A two-helix minibinder against a DjlA-domain protein

The surface covered by this binder belongs to the co-chaperone DjlA N-terminal domain-containing protein of Pseudochryseolinea flava. It runs from a greasy helix at the target's N terminus, across a short loop, to a helix bearing several charges. All structures are computed rather than measured, and each outcome comes from comparing predicted interfaces.

Target sequence: MSIVMDLMKIFKTDTEGIRRSHVKNLVTVAMADGEVDRDEWSLLVTIAKRLGVSEDEITTIRNNPDGVQFVPPKKYEDRVQQLQDLVSVMTIDSLINLRELELCKKISLRLDILPQMVDEILERNFSRT

Starting binder, 89 residues: PTLEEAEDFYNELVENYVDSYNNHMKHFAMVYDRYQRKLAKAGGEEYEKIYKKMIKDMNQMKRDFMEIMRAKADIIQIVKKAIEEAKAQ

Folding the sequences together gives this model.
């Protein structure tokens, strides 16, 4: 029964955790090559403000990402929206960074979304232009 | 946790498995439909390229899907076994 308790903790719904987890993923994508592009940071802050996460909290997460647990939202539509935000940060300057792409695909799996959804989002975004 | 809490959690995991399966099947259908539309417009060498890409992408999707569903099934079995052992006492 102790293993069941541990698993229940991992699957526990935590609304604040969902928001912090998403901001951590955004920061992680923005920092994939070791530097944060000014446009990526501005978009990240815009998304975080929509979620109710302050710029000070973003900086805290950036400085200690291991302190933030991965917590996906329950609804598939909300998980897809998170993935769309990640792709938006990756593609803000119209250049696709391979490290960011691989990272978005890894995060998609943790969101219970097949990595090919990243490719689908990219194709739709570029078709609009 | 109590036995009732563990059984509720088991049911939650099974619901997650079914929801995940259904969501991934819808995603497969969308990818297949997209490729069919591309193939309908293509001829000759372009048709062959798109067809090969479709097979490669759908095979990779299948591998990723199987990995995810197997991981979910493993967790379900762990919880099921723990419940069965608790009931045997």
């Amino acid at each position: 029964m102790s293993i069941v308790m541990d698993l229940m903790k991992i699957f526990k719904t935590d609304t604040e955790g969902i928001r912090r987890s998403h901001v951590k993923n955004l920061v992680t994508v923005a920092m994939a090559d070791g530097e944060v592009d000014r446009d990526e940071w501005s978009l990240l802050v815009t998304i975080a403000k929509r979620l109710g996460v302050s710029e000070d909290e973003i900086t805290t997460i950036r400085n200690n990402p291991d302190g933030v647990q991965f917590v996906p939202p329950k609804k598939y539509e909300d998980r897809v929206q998170q993935l769309q935000d990640l792709v938006s940060v990756m593609t803000i300057d119209s250049l696709i960074n391979l490290r960011e792409l691989e990272l978005c695909k890894k995060i998609s799996l943790r969101l219970d979304i097949l990595p090919q959804m990243v490719d689908e989002i990219l194709e739709r975004n570029f078709s609009r232009t | 946790p109590t036995l009732e809490e563990a059984e509720d959690f088991y049911n939650e995991l099974v619901e997650n498995y079914v929801d995940s399966y259904n969501n991934h099947m819808k995603h497969f259908a969308m990818v297949y439909d997209r490729y069919q539309r591309k193939l309908a417009k293509a001829g000759g060498e372009e048709y062959e390229k798109i067809y090969k890409k479709m097979i490669k992408d759908m095979n990779q999707m299948k591998r990723d899907f199987m990995e995810i569903m197997r991981a979910k099934a493993d967790i379900i079995q762990i919880v099921k076994k723990a419940i069965e052992e608790a009931k045997a006492q």

Each design is compared with the parent sequence, meaning the best one so far. Mutations are always in the binder.

The first design changes His27 to Glu, Lys62 to Val and Ile68 to Met. His27 rests on the target's Gln116 and Met117, Ile68 on its Leu109, and Lys62 has no regular partner. We would expect binding to be much weaker than the parent's. No reliable pose emerges. A carboxylate near the target's Glu120 may be unwelcome, but the mutations cannot be separated.

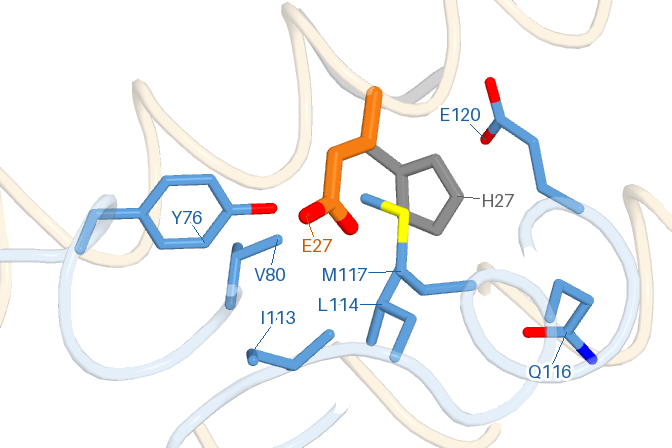
His27 to Glu overlaid on the parent pose near Gln116, Met117 and Glu120, with the old side chain gray, the new orange and target residues blue. These views use one predicted model apiece and draw its polar contacts as dashes; only those that persist from model to model count as bonds in the text.

On the second helix, Asp64 lies against the target's Pro115. Changing Asp64 to Ile gives far weaker predicted binding, and the binder's placement becomes uncertain. A hydrophobic group might seem a natural partner for proline, so the contacts offer little explanation; perhaps this site needs a polar side chain.

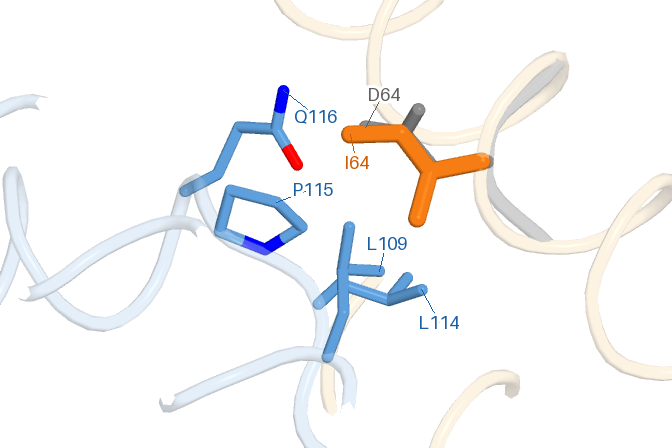
Asp64 to Ile overlaid on the parent pose beside Pro115.

Ile68 to His replaces the side chain touching the target's Leu109. When this is modeled, the complex is greatly destabilized. The histidine instead meets the target's Asp112 and hydrogen-bonds to it, while binder Met30 gains contact with Glu120. These gains apparently do not repay the lost packing against leucine.

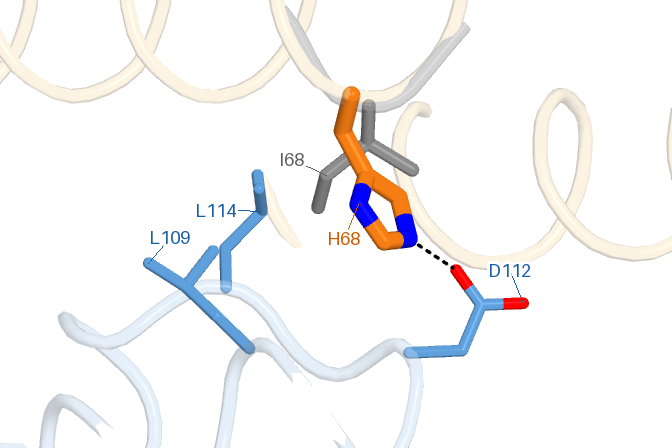
Ile68 to His with Leu109, Asp112 and Leu114.

Ala6 to Gly, Phe65 to Trp and Ala82 to Met come together. Ala6 touches the target's Met1, Phe65 its Leu114, and Ala82 grazes its Met1 and Val4. The prediction is sharply reduced binding, with no settled arrangement. Glycine may loosen the helix, or tryptophan may crowd Leu114.

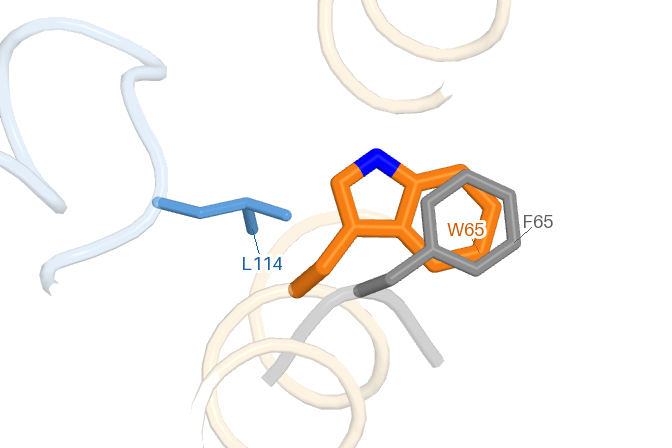
Phe65 to Trp overlaid on the parent pose beside Leu114.

Another design combines Gln60 to Arg, Phe65 to Ile and Lys72 to Phe. Gln60 makes no lasting contact, Phe65 covers the target's Leu114, and Lys72 forms a salt bridge with its Asp112. Together they push predicted binding steeply downward, leaving no trustworthy pose. Removing the salt bridge is one plausible cause.

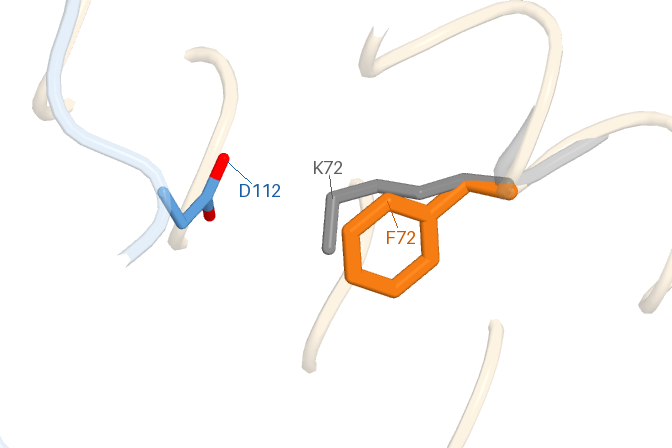
Lys72 to Phe overlaid on the parent pose beside Asp112.

Asn11 to Asp and Ala73 to Lys, at positions without steady target contacts, accompany His27 to Glu, which replaces the ring on the target's Gln116 and Met117. Predicted affinity is far down, and the model cannot dock the binder with confidence. The recurrence of Glu27 casts suspicion on it without isolating its effect.

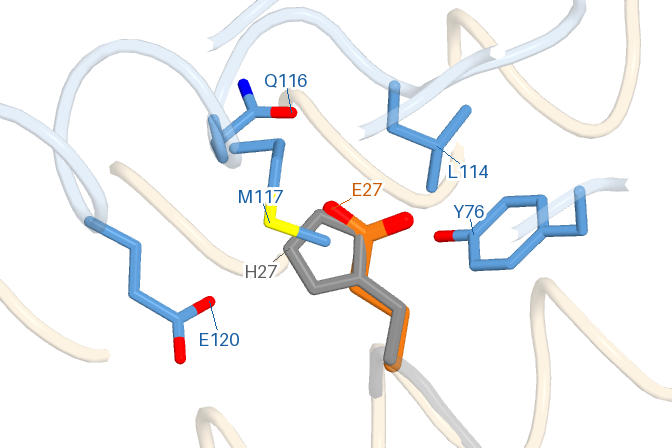
His27 to Glu overlaid on the parent pose near Leu114, Gln116 and Met117.

Lys72 to Phe now appears alone, at the salt bridge to the target's Asp112. This variant is expected to bind much more weakly than the parent, and has no dependable pose. The mutation could therefore account for the earlier triple mutant's result, probably because phenylalanine offers the carboxylate neither a charge nor a hydrogen bond.

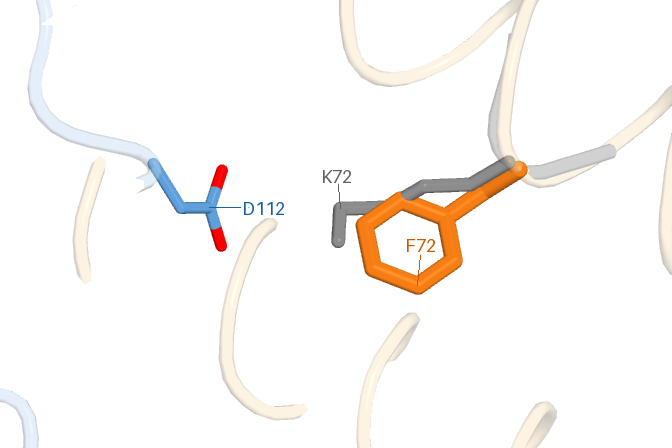
Lys72 to Phe alone, overlaid on the parent pose at Asp112.

Leu3 to Arg, Ala6 to Leu and Lys72 to Arg follow. Leu3 brushes the target's Met1, Ala6 sits against it, and Lys72 pairs with Asp112. Against the parent, predicted binding is far weaker and the pose unresolved. Keeping the charge at 72 does not suffice here, although the trouble could equally lie near Met1.

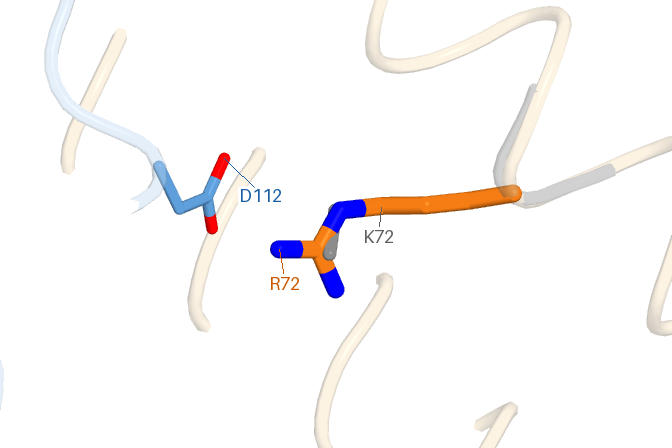
Lys72 to Arg overlaid on the parent pose beside Asp112.

Pro1 to Glu, Glu5 to Trp and His27 to Met alter the binder's tip and first helix. Pro1 covers the target's Met1, Val4, Met5 and Met8, Glu5 skims Met8, and His27 meets Gln116 and Met117. The modeled complex is strongly destabilized. Trp5 packs against Met8, and Met27 against Tyr76, Ile113, Leu114 and Met117, but Glu1 finds no partner. Binder Ala6 leaves Met1, Phe65 leaves Leu114, and His24 loses its hydrogen bond to Asp112. The added hydrophobic contacts seem to come at the expense of the existing fit.

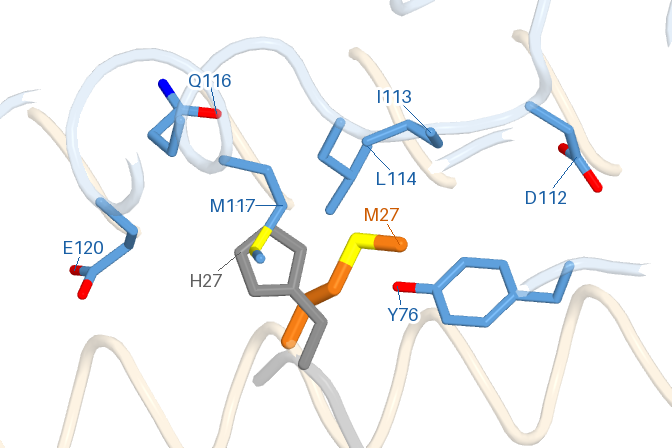
His27 to Met with Tyr76, Ile113, Leu114 and Met117.

Met61 to Asn shortens a side chain lying over the target's Leu114 and Gln116. The model calls this a large reduction in binding and finds no convincing placement. A short polar amide probably cannot cover the leucine as methionine does.

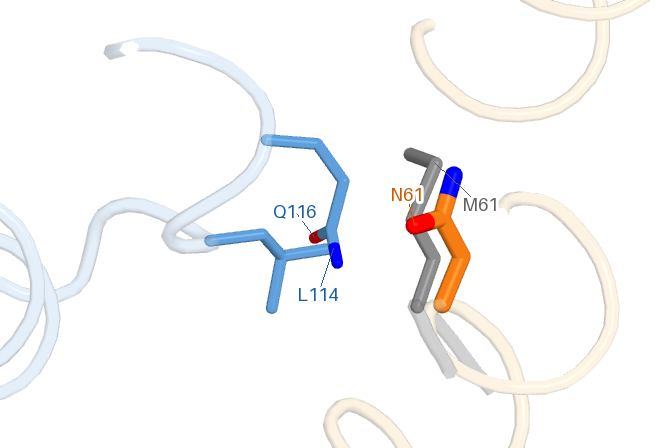
Met61 to Asn overlaid on the parent pose near Leu114 and Gln116.

Phe9 to Asp replaces a ring nestled among the target's Leu7, Met8 and Phe11. It drives predicted binding far downward, with no reliable complex. The likely cost is twofold: aromatic packing disappears, and a charge faces an oily patch.

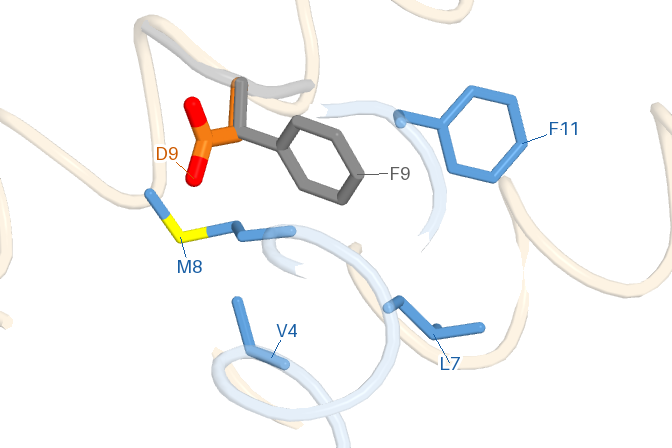
Phe9 to Asp overlaid on the parent pose among Leu7, Met8 and Phe11.

Glu5 to Asp trims one methylene from a residue that only grazes the target's Met8. Predicted affinity is up, and this becomes the parent sequence. Asp5 still scarcely meets Met8. Elsewhere, binder His27 gains a hydrogen bond to Gln116 and Pro1 loses touch with Met1. The local contacts do not explain the gain.

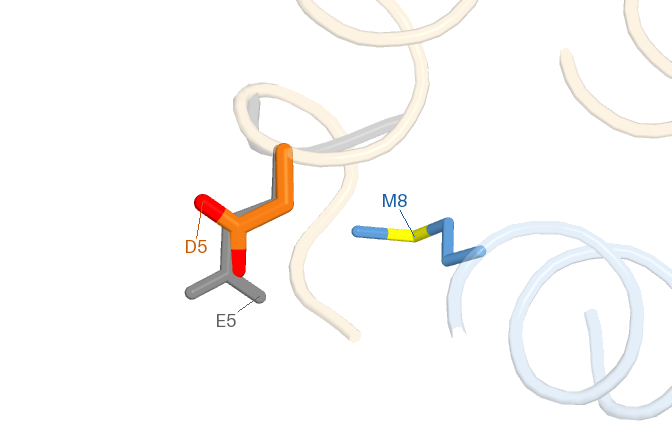
Glu5 to Asp beside Met8.

His27 to Phe, Phe65 to Tyr and Lys72 to Tyr come next. His27 now touches the target's Leu114, Gln116 and Met117, Phe65 also meets Leu114, and Lys72 pairs with Asp112. We would expect much weaker binding than the parent's. The binder shifts, bringing Phe27 to the target's Leu26, Glu40, Leu43 and Ile47, Tyr65 near His22, and Tyr72 onto Phe11. Binder Ser20 and His24 both let go of Asp112, suggesting that its polar partners help hold the binder in register.

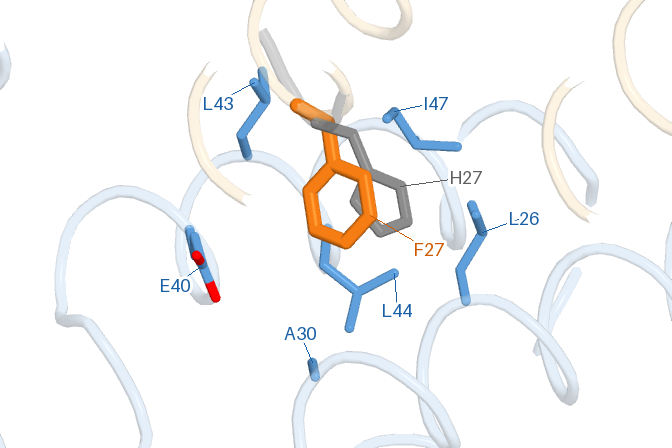
His27 to Phe near Leu26, Glu40, Leu43 and Ile47, with the parent binder overlaid on the new pose.

Pro1 to Leu, Thr2 to Val and Val31 to His are made together. Pro1 lies on the target's Met5 and Met8, Thr2 brushes Met1, and Val31 rests on Glu120. Predicted binding is weaker than the parent's. Leu1 covers Met1, Val4 and Met5, Val2 has no steady partner, and His31 hydrogen-bonds to Glu120. However, binder Met61 and Phe65 leave Leu114 and His27 loses its bond to Gln116, losses that may outweigh the gains.

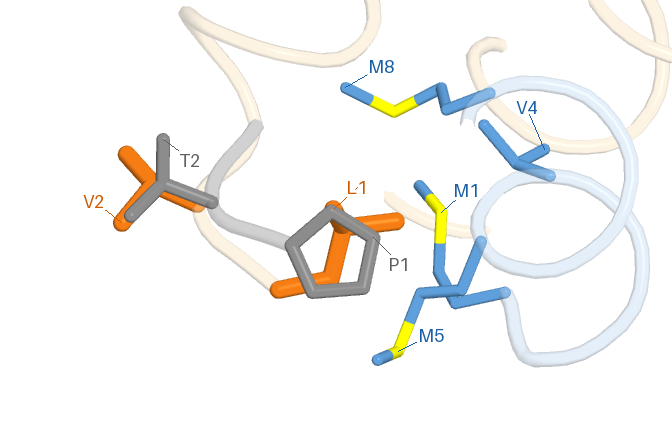
Pro1 to Leu and Thr2 to Val with Met1, Val4, Met5 and Met8.

Leu13 to Val, Phe65 to Met and Ala82 to Glu span both helices. Leu13 touches the target's Phe11, Phe65 its Leu114, and Ala82 just reaches its Met1 and Val4. The modeled complex is stabilized, and all three pass into the parent sequence. Val13 and Met65 keep their predecessors' partners, and binder Asn16 joins in at Phe11. Glu82 hydrogen-bonds to the backbone of Met1 and packs against Ile3 and Val4. Fastening the target's N terminus while preserving hydrophobic contacts may explain the gain, though no one mutation can be credited.

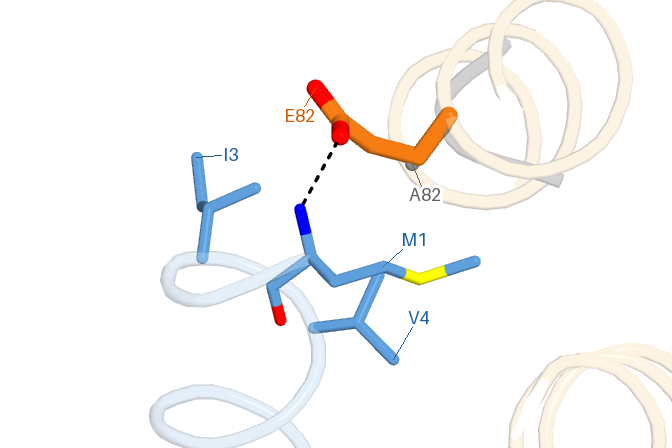
Ala82 to Glu with Met1, Ile3 and Val4.

His27 to Glu returns with Asp64 to Leu and Ile68 to Gln. His27 bonds to the target's Gln116, while Asp64 and Ile68 touch its Pro115 and Leu109. The forecast is greatly reduced binding, without a credible pose. This echoes the single mutations that made position 64 hydrophobic and position 68 polar.

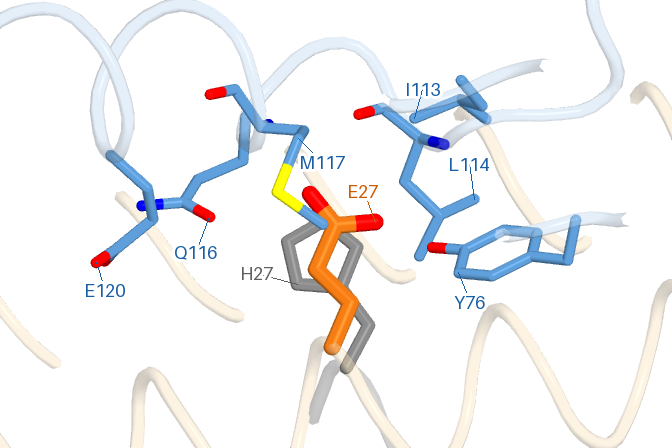
His27 to Glu overlaid on the parent pose near Leu114, Gln116 and Met117.

Val13 to Ser, Met65 to Lys and Ile83 to Leu are combined. Val13 touches the target's Phe11 and Met65 its Leu114, while Ile83 has no regular contact. Predicted binding falls steeply and the docking becomes uncertain, plausibly because two hydrophobic contacts turn polar at once.

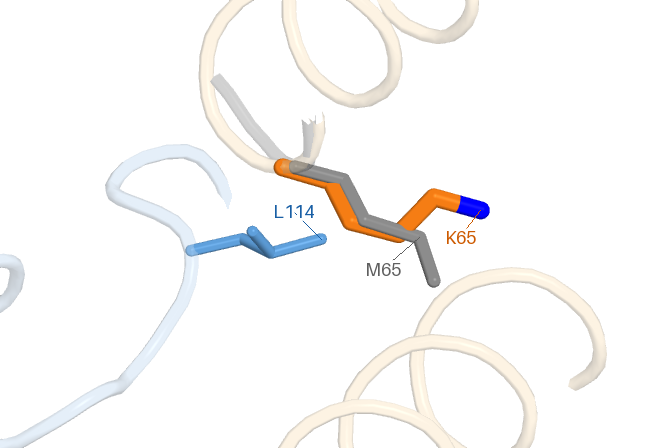
Met65 to Lys overlaid on the parent pose beside Leu114.

Lys38 to Leu, Glu82 to Arg and Ile83 to Glu redistribute charge. Lys38 pairs with the target's Glu123, Glu82 holds its N terminus, and Ile83 has no steady partner. Predicted affinity is far down. The pose moves, Arg82 retains only Val4, and neither Leu38 nor Glu83 engages the target. Binder Ala6 and Met65 also leave Met1 and Leu114, perhaps because polar anchors at both ends are gone.

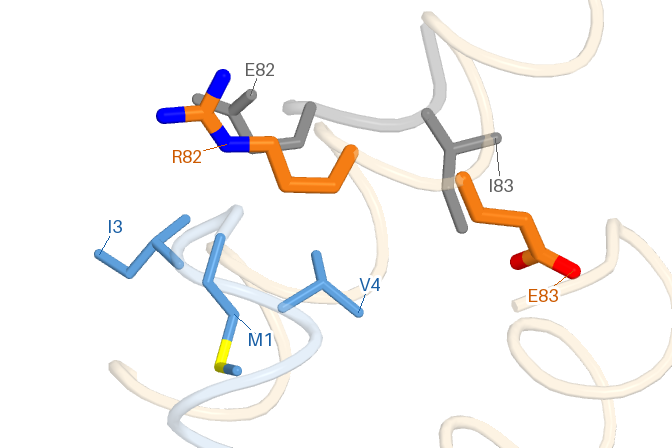
Glu82 to Arg and Ile83 to Glu with Met1, Ile3 and Val4.

The best design carries Glu5 to Asp, Leu13 to Val, Phe65 to Met and Ala82 to Glu. Its modeled interface is confident, and it is predicted to bind far better than the starting binder.

Final sequence: PTLEDAEDFYNEVVENYVDSYNNHMKHFAMVYDRYQRKLAKAGGEEYEKIYKKMIKDMNQMKRDMMEIMRAKADIIQIVKKEIEEAKAQ

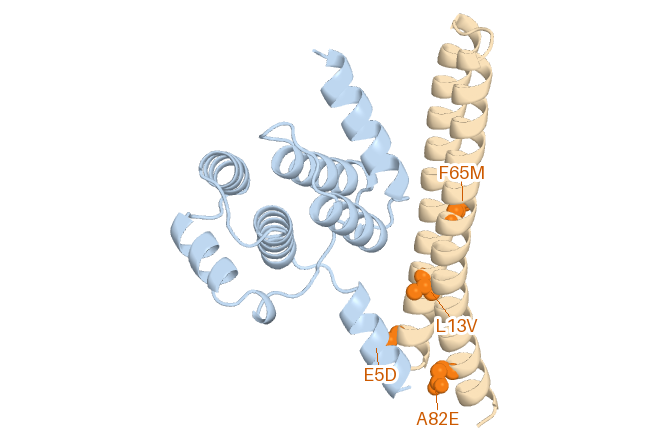
The final complex, with the target pale blue, the binder pale orange and mutated side chains as orange spheres.

The predictions favor hydrophobic cover in two places. Binder Phe9 and Val13 meet the target's N-terminal helix at Leu7, Met8 and Phe11, while Phe28, Met61 and Met65 gather around its Leu114, with Ile68 on Leu109. They also favor polar partners for the target's Asp112, supplied by Ser20, His24 and Lys72. Single mutations give the clearest support for keeping Phe9, Met61, Asp64, Ile68 and Lys72, and for Asp at position 5. Less directly, the models favor His27 at the target's Gln116, basic residues at 34 and 38 facing its Glu120 and Glu123, and Glu82 at its N terminus. They argue against polar groups at 9, 61 and 68, a branched hydrophobe at 64, an aromatic ring at 72, and new contacts gained by giving up those at Asp112 and Leu114.